The target is a topoisomerase C-terminal repeat-containing protein from Bacilli, or possibly one domain of it: MGSCPLCGQAVVDRKKFYGCQGYQTGCKFTLPKTLLGKKLSSAVVKKLLSGKESGLLKGFVSKKGKRFDARLRLENGSIAFTFPEGAAKREKT

The starting design is a 75-residue minibinder: PSLEEEFERGYRSLRRRIREIARRRRGRRRRLRRIIAEIWRLRHEFLHDADDEEADKFLRMVEELLAMVMDIYLD

Co-folded model of the target and the binder:
Amino acid sequence: MGSCPLCGQAVVDRKKFYGCQGYQTGCKFTLPKTLLGKKLSSAVVKKLLSGKESGLLKGFVSKKGKRFDARLRLENGSIAFTFPEGAAKREKT
Amino acid sequence: PSLEEEFERGYRSLRRRIREIARRRRGRRRRLRRIIAEIWRLRHEFLHDADDEEADKFLRMVEELLAMVMDIYLD
């Protein structure tokens, strides 16, 4: 899938998640295959591993069933969300 | 304590903190960004050592925490 952003070793398919091969030497980095109701394409995963922000991904689902859109990026091995300006909380018309 | 018990302790702590953030009037977004990072750290810490059944459980519980965070963020 690409290089681990924390240690540079390969990130591989571990069936239920993507994980860093450096696990046994202390790197515990993982990425999800599915996030908040949305399957992450390999293209999205590779973009995150390259240090880039994803395009706007549509159709994430919250606990109460609200749908929302967001861009994803990695920050210190954590997935961070970027919401469209002013639109994340509101449905207007 | 078992791997599952250690994970569940972390899960309960984060769940409680998410609920506390939901009741705040100010500073929720900064706190939510920090909580999101902590949820990912919990995931990373336990997932590699989990067997198949434990991994299924841990993944569902992490997704629940993230989903709760998003309810607050979208409120």
């Amino acid at each position: 899938m690409g290089s681990c952003p924390l240690c540079g070793q390969a990130v591989v398919d571990r069936k239920k998640f993507y994980g860093c091969q450096g696990y046994q030497t202390g790197c515990k980095f993982t990425l999800p295959k599915t996030l908040l109701g949305k399957k992450l394409s390999s293209a999205v995963v590779k973009k995150l591993l390259s240090g880039k922000e994803s395009g706007l991904l549509k159709g994430f689902v919250s606990k109460k069933g609200k749908r929302f859109d967001a861009r994803l990026r990695l920050e210190n091995g954590s997935i961070a969300f970027t919401f469209p300006e002013g639109a994340a909380k509101r449905e207007k018309t | 304590p078992s791997l599952e018990e250690e994970f569940e302790r972390g899960y309960r702590s984060l769940r409680r903190r998410i609920r506390e953030i939901a009741r705040r009037r100010r500073g929720r977004r900064r706190r939510l960004r920090r909580i999101i990072a902590e949820i990912w750290r919990l995931r990373h810490e336990f997932l590699h050592d989990a067997d198949d059944e434990e991994a299924d459980k841990f993944l569902r519980m992490v997704e629940e925490l993230l989903a709760m965070v998003m309810d607050i963020y979208l409120d």

The binder's second and third helices lie against strands and loops of the target. There the target offers nonpolar side chains (Pro32, Leu35, Leu36, Phe68, Phe81, Phe83), hydrogen-bonding groups at Thr30 and Ser62, and several lysines. All structures and binding effects here are computed predictions, not experimental results.

Each mutant is built on and compared with the template, the best design so far. Its substitutions carry forward only if it becomes the new template. Residues belong to the binder unless marked as the target's.

## Mutant 1

Leu66 grazes target Leu35 and Leu36, while Met70 rests on target Phe68, Phe81 and Phe83. Is Leu66→Trp with Met70→Ile worth pursuing for binding?

No, it is predicted to bind far worse. Trp66 reaches target Phe81, but Ile70 misses target Phe83, and Ala67 loses its backbone hydrogen bond to target Lys63. The new shapes may displace the third helix.

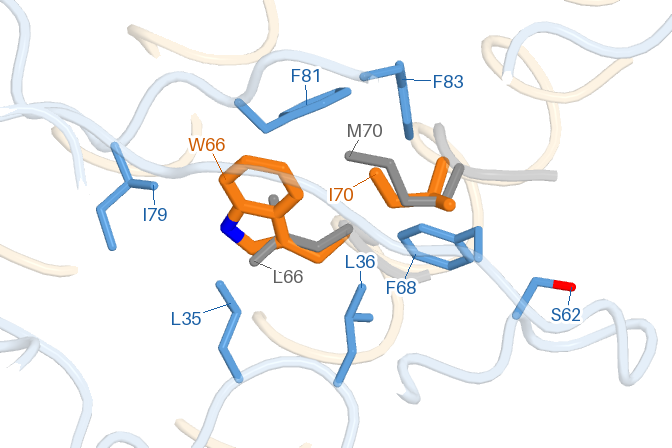
Leu66→Trp and Met70→Ile, with old side chains in gray, new ones in orange and target residues, including Leu35, Phe81 and Phe83, in blue. These views use one predicted model apiece and draw its polar contacts as dashes; the text goes by what most predictions agree on, which may be fewer bonds.

## Mutant 2

His44 hydrogen-bonds to target Thr30 and Gly77, and Ala67 sits against target Ser62 and Lys63. True or false: His44→Tyr with Ala67→Thr is predicted to outperform the template.

False, it is expected to underperform badly. Tyr44 loses the bonds to target Thr30, and Thr67 trades target Ser62 for Leu36. Either position may be too cramped for a larger residue.

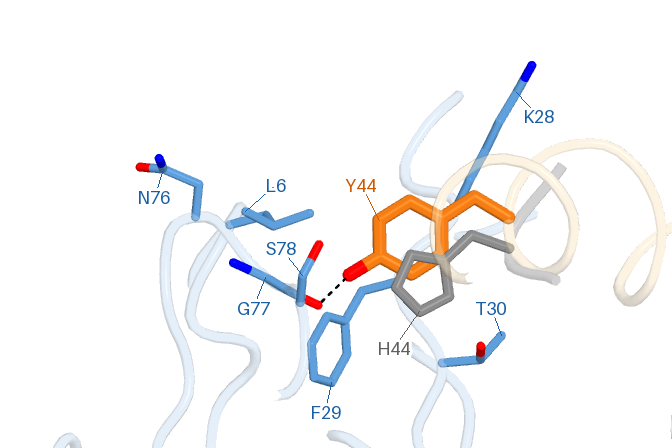
His44→Tyr beside target Lys28, Phe29, Thr30 and Gly77.

## Mutant 3

Ala67 meets target Ser62 and Lys63, while the terminal Asp75 brushes target Lys89. Does Ala67→Gly with Asp75→Gln sacrifice binding strength?

No, predicted strength improves, and this becomes the template. Gly67 keeps the backbone bond to target Lys63, and Gln75 skims target Ala88. Removing a methyl group may ease a close approach, though the lost charge could also matter.

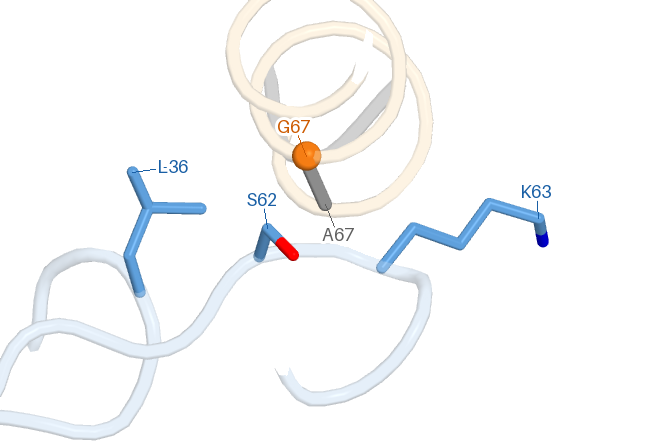
Ala67→Gly beside target Leu36, Ser62 and Lys63.

## Mutant 4

Trp40, Arg43 and Glu63 hydrogen-bond to target Ile79, Thr30 and Leu36 respectively, and Glu45 forms a salt bridge with target Lys28. Do Trp40→Phe, Arg43→Leu, Glu45→Arg and Glu63→Asn give better affinity than the template has?

Yes, computed affinity is better, and this is the new template. Positions 40, 43 and 45 give up those polar links, but Phe40 still covers target Pro32 and Ile79, and Asn63 bonds to the target backbone at Thr34 and Leu36. New packing by Ile36 and Leu59 suggests a closer overall fit.

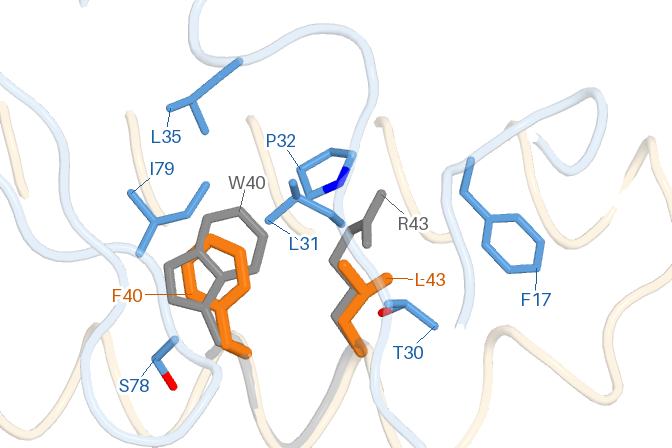
Trp40→Phe and Arg43→Leu near target Thr30, Pro32 and Ile79.

## Mutant 5

Phe40 covers target Pro32, Ser78 and Ile79, and Leu47 meets target Phe17 and Thr30. Asn63 and Asp71 both bond to the target backbone. Claim: Phe40→Met, Leu47→Phe, Asn63→Thr and Asp71→Asn make a better predicted binder. Agree or disagree?

Disagree; modelled binding is far worse. Phe47 adds contact with target Pro32, but Met40 leaves target Ser78. Thr63 and Asn71 lose the backbone bonds, a plausible cause of the drop.

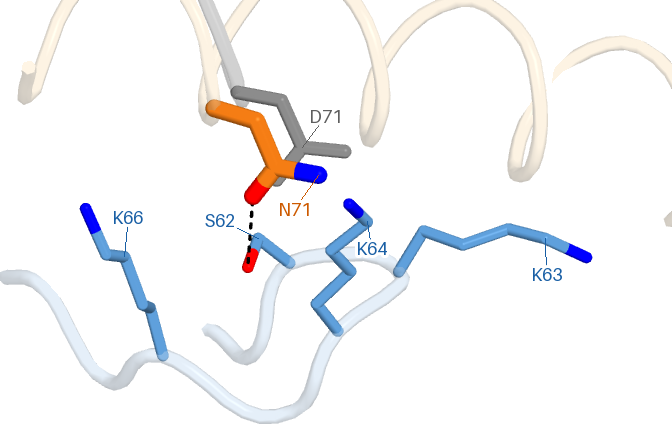
Asp71→Asn beside target Ser62, Lys63 and Lys64.

## Mutant 6

Met68 leans on target Lys63, and Tyr73 on target Phe83. Is Met68→Phe with Tyr73→Met worth pursuing?

Yes, it is predicted to bind better and becomes the template. Both positions keep their partners, while Met70 gains target Leu36 and Ser62, and the Ala37 backbone bonds to target Ser78. The benefit may come from these indirect adjustments.

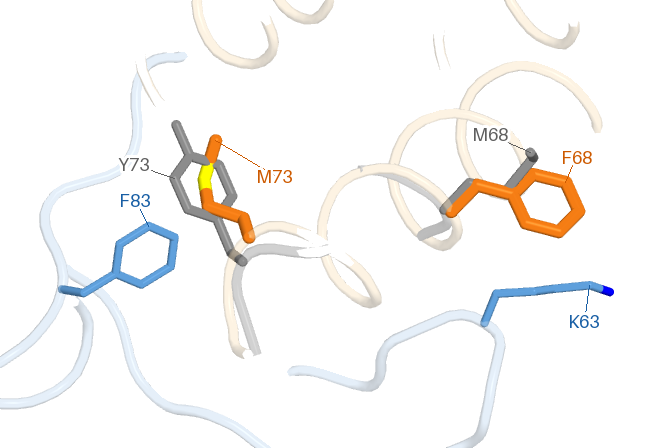
Met68→Phe and Tyr73→Met with target Lys63 and Phe83.

## Mutant 7

Asp49 has no lasting partner, while Met70 nestles among target Leu36, Ser62, Phe68, Phe81 and Phe83. True or false: Asp49→Glu with Met70→Tyr is expected to outperform the template.

False, predicted binding falls sharply. Glu49 gains a hydrogen bond to target Tyr23, but Tyr70 loses target Ser62, and Ile36, Ala37 and Leu74 also lose interactions. A rigid ring may fit here less well than flexible methionine.

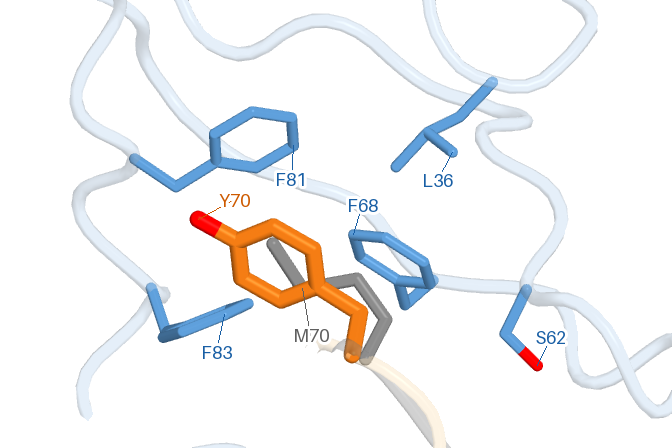
Met70→Tyr among target Leu36, Phe68, Phe81 and Phe83.

## Mutant 8

Leu66 touches target Leu36, and the binder's Phe68 lies along target Lys63. Does Leu66→Glu with Phe68→Ser sacrifice binding strength?

Yes, predicted strength is sacrificed. Glu66 puts a charge against nonpolar target Leu36, and Ser68 hardly reaches target Lys63. Either could weaken hydrophobic packing.

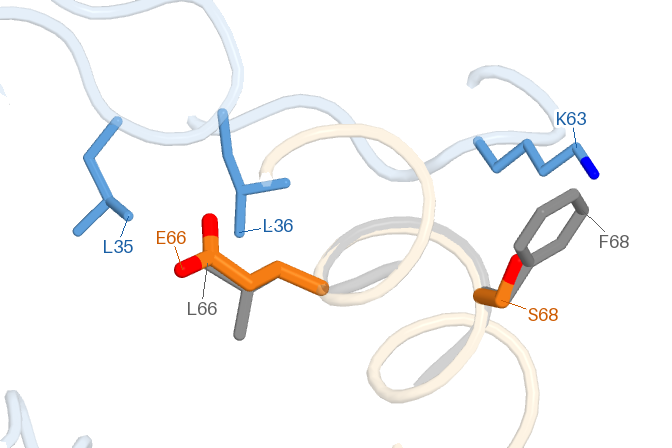
Leu66→Glu and Phe68→Ser near target Leu35, Leu36 and Lys63.

## Mutant 9

Ile36 contacts target Phe81, and Asp71 hydrogen-bonds to target Ser62 and the backbone of target Lys63 and Lys64. Does Ile36→Met with Asp71→Ala give better affinity?

No, computed affinity is poorer. Met36 keeps its partner, but the Ala71 side chain cannot hydrogen-bond, which is the likelier cost.

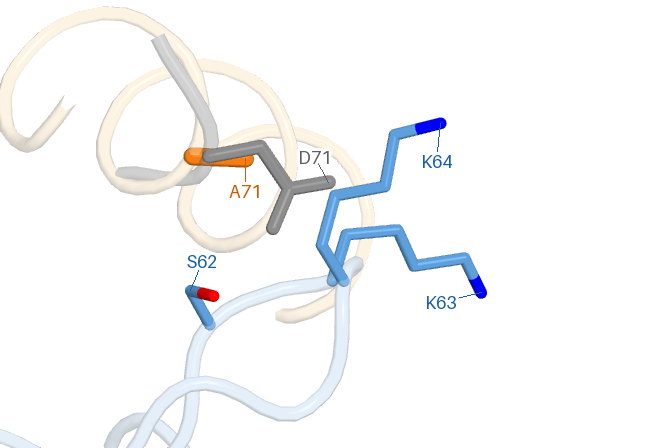
Asp71→Ala beside target Ser62, Lys63 and Lys64.

## Mutant 10

Arg24 has no steady partner, Phe40 covers target Pro32 and Ile79, His44 bonds to target Thr30 and Gly77, and Asn63 to target Thr34 and Leu36. Claim: Arg24→Met, Phe40→Trp, His44→Asp and Asn63→Asp improve predicted binding. Agree or disagree?

Disagree; the prediction is about equal. Trp40 regains its bond to target Ile79, while Asp44 and Asp63 keep bonds only to target Thr30 and Leu36 respectively. Gains and losses may cancel.

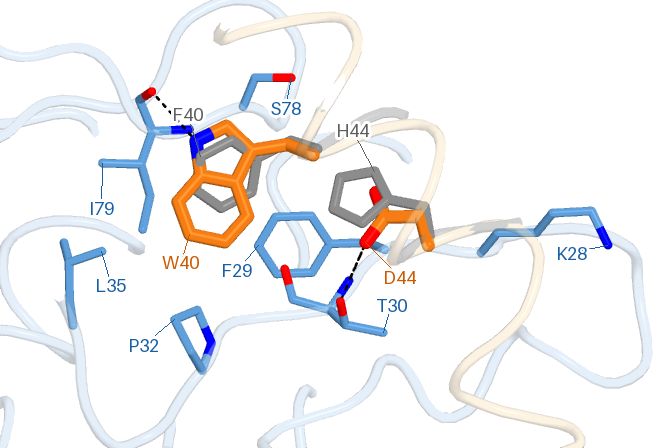
His44→Asp and Phe40→Trp near target Thr30, Pro32 and Ile79.

## Mutant 11

Arg26, in a loop, grazes target Thr93, and the Ala37 backbone bonds to target Ser78. Is Arg26→Leu with Ala37→Asp worth pursuing?

Not for binding, which is predicted to be essentially unchanged. Leu26 finds no partner, and Asp37 also bonds to target Ser78, apparently an even exchange.

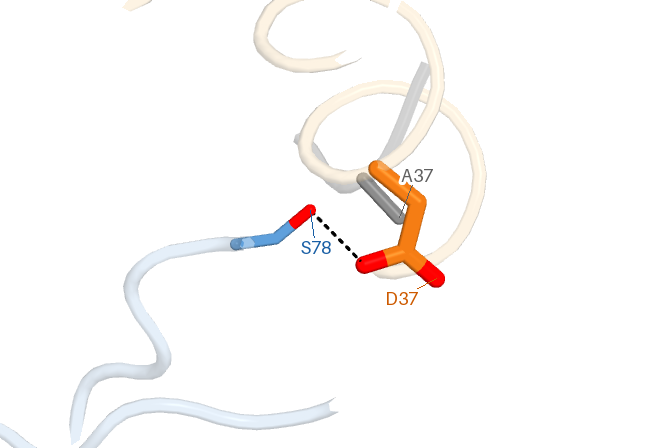
Ala37→Asp beside target Ser78.

## Mutant 12

His44 bonds to target Thr30 and Gly77, while Val69 makes no lasting target contact. True or false: His44→Asn with Val69→Ala is predicted to outperform the template.

False, the two are expected to tie. Asn44 still bonds to target Thr30 but not Gly77, suggesting that the threonine is the more important partner.

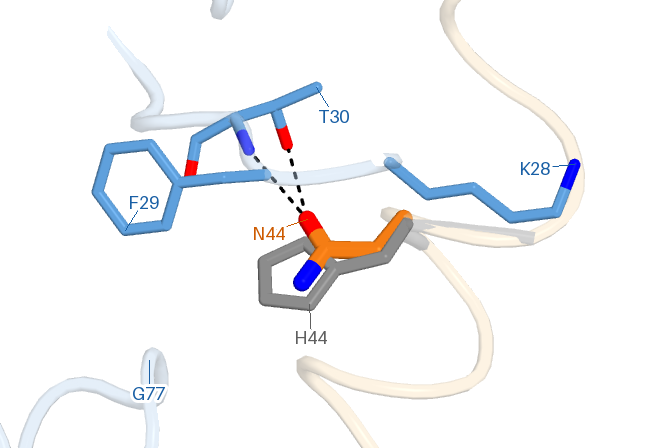
His44→Asn beside target Lys28, Phe29, Thr30 and Gly77.

## Mutant 13

Asp49 lacks a steady partner, and Leu74 lies against target Lys66, Phe68 and Phe83. Does Asp49→His with Leu74→Met sacrifice binding strength?

No, modelled strength is preserved. His49 only brushes target Tyr23. Met74 loses the lysine but still covers the phenylalanines, which may be enough.

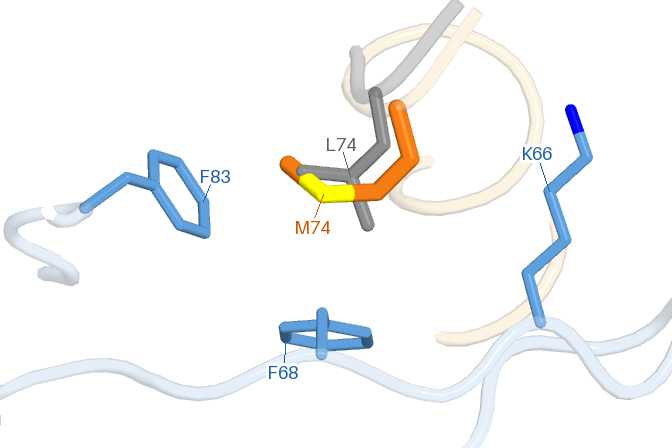
Leu74→Met with target Lys66, Phe68 and Phe83.

## Mutant 14

Arg28 and Arg30, in the second helix, have no sustained contact with the target. Does Arg28→Lys with Arg30→Ala give better affinity?

No, predicted affinity is about equal, probably because neither new residue engages the target either.

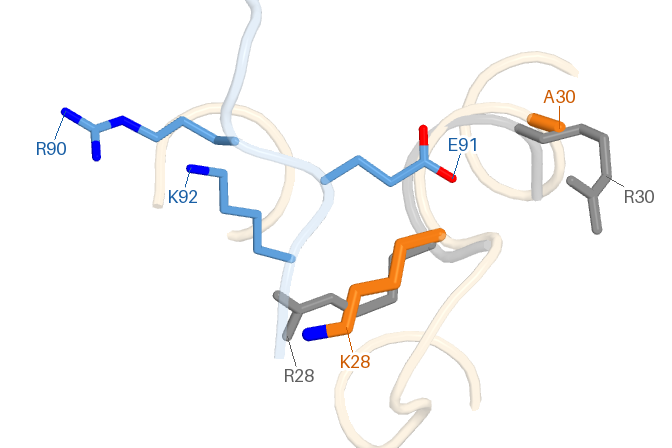
Arg28→Lys and Arg30→Ala, shown with target Arg90, Glu91 and Lys92.

## Mutant 15

Arg29 skims target Phe83 and Ala88, the binder's Phe68 meets target Lys63, and Met70 and Leu74 share target Phe68 and Phe83. Claim: Arg29→Pro, Phe68→Leu, Met70→Lys and Leu74→Phe make a better predicted binder. Agree or disagree?

Disagree; computed binding is worse. Leu68 and Phe74 keep those partners, but Lys70 loses target Ser62 and Phe83 and brings a charge among aromatic rings. Pro29 may also disturb its helix.

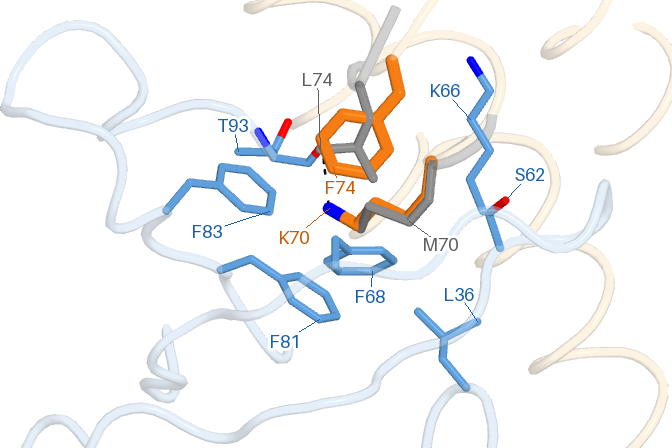
Met70→Lys and Leu74→Phe among target Phe68, Phe81 and Phe83.

## Mutant 16

Arg24 and Gln75 lack steady partners, His44 bonds to target Thr30 and Gly77, and Asn63 to target Thr34 and Leu36. Is the combination of Arg24→Met, His44→Asn, Asn63→Asp and Gln75→Asp worth pursuing?

No, it is predicted to bind worse. Asp75 forms a salt bridge with target Lys66, but Leu74 loses its backbone bond to that lysine and its contact with target Phe83. The other substitutions all appear in mutants that tie, so suspicion falls on Asp75, without proof.

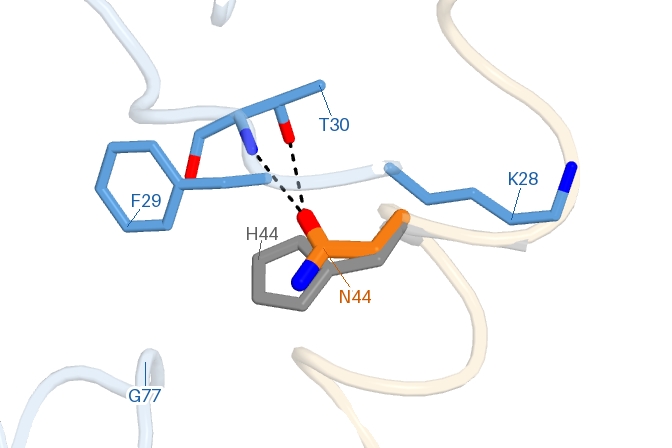
His44→Asn with target Lys28, Phe29, Thr30 and Gly77.

## Mutant 17

Gly67 bonds backbone to backbone with target Lys63, while Gln75 has no lasting partner. True or false: Gly67→Ala with Gln75→Asp is expected to outperform the template.

False, it is predicted to underperform. Ala67 touches target Ser62 while Met70 loses that contact, and Leu74 again loses its bond to target Lys66. This reverses Mutant 3 and supports that pair of substitutions without separating their effects.

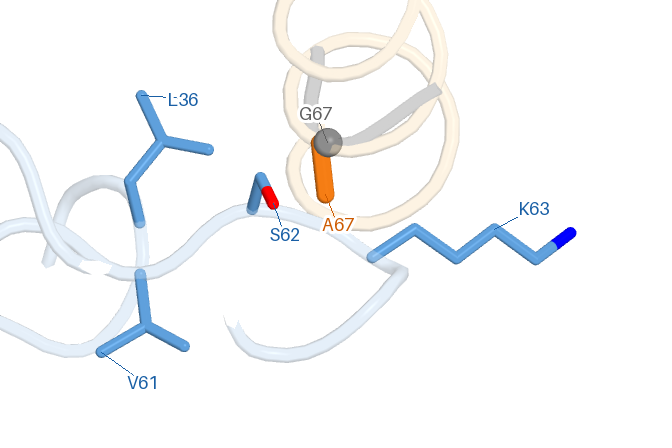
Gly67→Ala beside target Leu36, Ser62 and Lys63.

## Mutant 18

Arg28 has no steady partner, while Ala37, Ala55 and Leu66 meet target Ser78, Lys16 and Leu36 respectively. Do Arg28→Glu, Ala37→Gly, Ala55→Leu and Leu66→Ile sacrifice binding strength?

Yes, much predicted strength is lost. Leu55 adds target Phe17, and Ile66 adds target Leu35 and Phe81, but Gly37 no longer bonds to target Ser78, nor His44 to the backbone of target Thr30. Added bulk may shift the binder, and glycine may loosen the second helix.

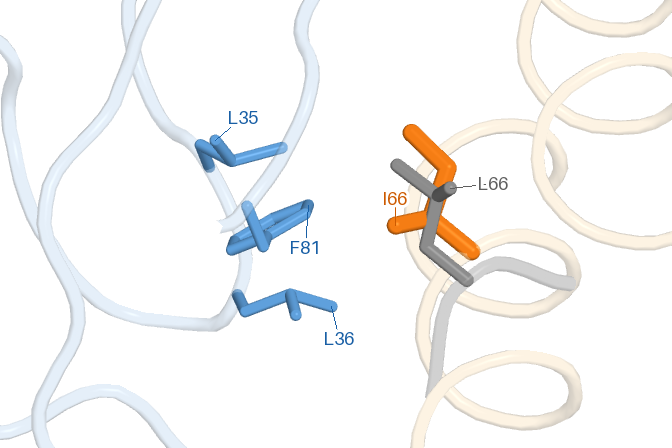
Leu66→Ile beside target Leu35, Leu36 and Phe81.

## The design and its target

The best design overall is Mutant 6, which is predicted to bind far better than the starting design and has a confidently modelled interface. It carries Trp40→Phe, Arg43→Leu, Glu45→Arg, Glu63→Asn, Ala67→Gly, Met68→Phe, Tyr73→Met and Asp75→Gln.

Its sequence is: PSLEEEFERGYRSLRRRIREIARRRRGRRRRLRRIIAEIFRLLHRFLHDADDEEADKFLRMVNELLGFVMDIMLQ

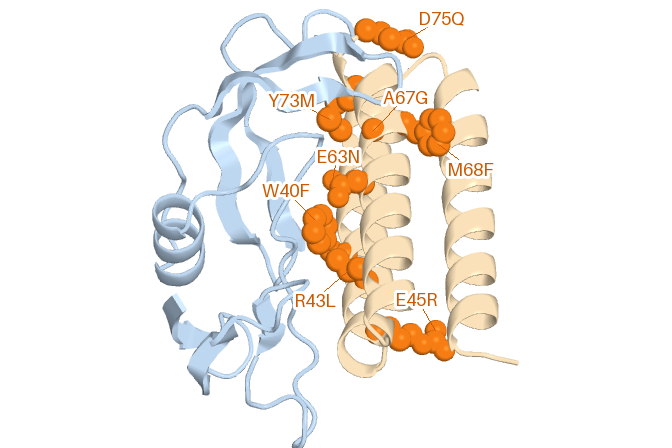
The whole final complex, with the target in pale blue, the binder in pale orange and side chains that differ from the start as orange spheres.

On the second helix, the predictions favor an aromatic residue at 40 over target Pro32 and Ile79, and a compact polar residue at 44 that hydrogen-bonds to target Thr30. Leu47 and His48 extend this surface. Nearby, Asp52 and Asp56 pair with target Lys15 and Lys16, though no mutant tests those salt bridges.

On the third helix, they favor flexible, nonpolar methionine at 70 against the target's phenylalanines, surrounded by hydrophobic residues at 66, 68, 73 and 74. Asn63 and Asp71 supply hydrogen bonds to the target backbone, and Gly67 is favored together with a neutral Gln75.

The predictions disfavor mutants that replace Met70 with a branched, aromatic or charged residue, change Leu66, put tyrosine at 44, remove the carboxylate at 71 or restore aspartate at 75. Each warning is an inference from combined substitutions. Across these mutants, extra bulk or a new salt bridge seems a poor trade for close fit and hydrogen bonds to the target's backbone.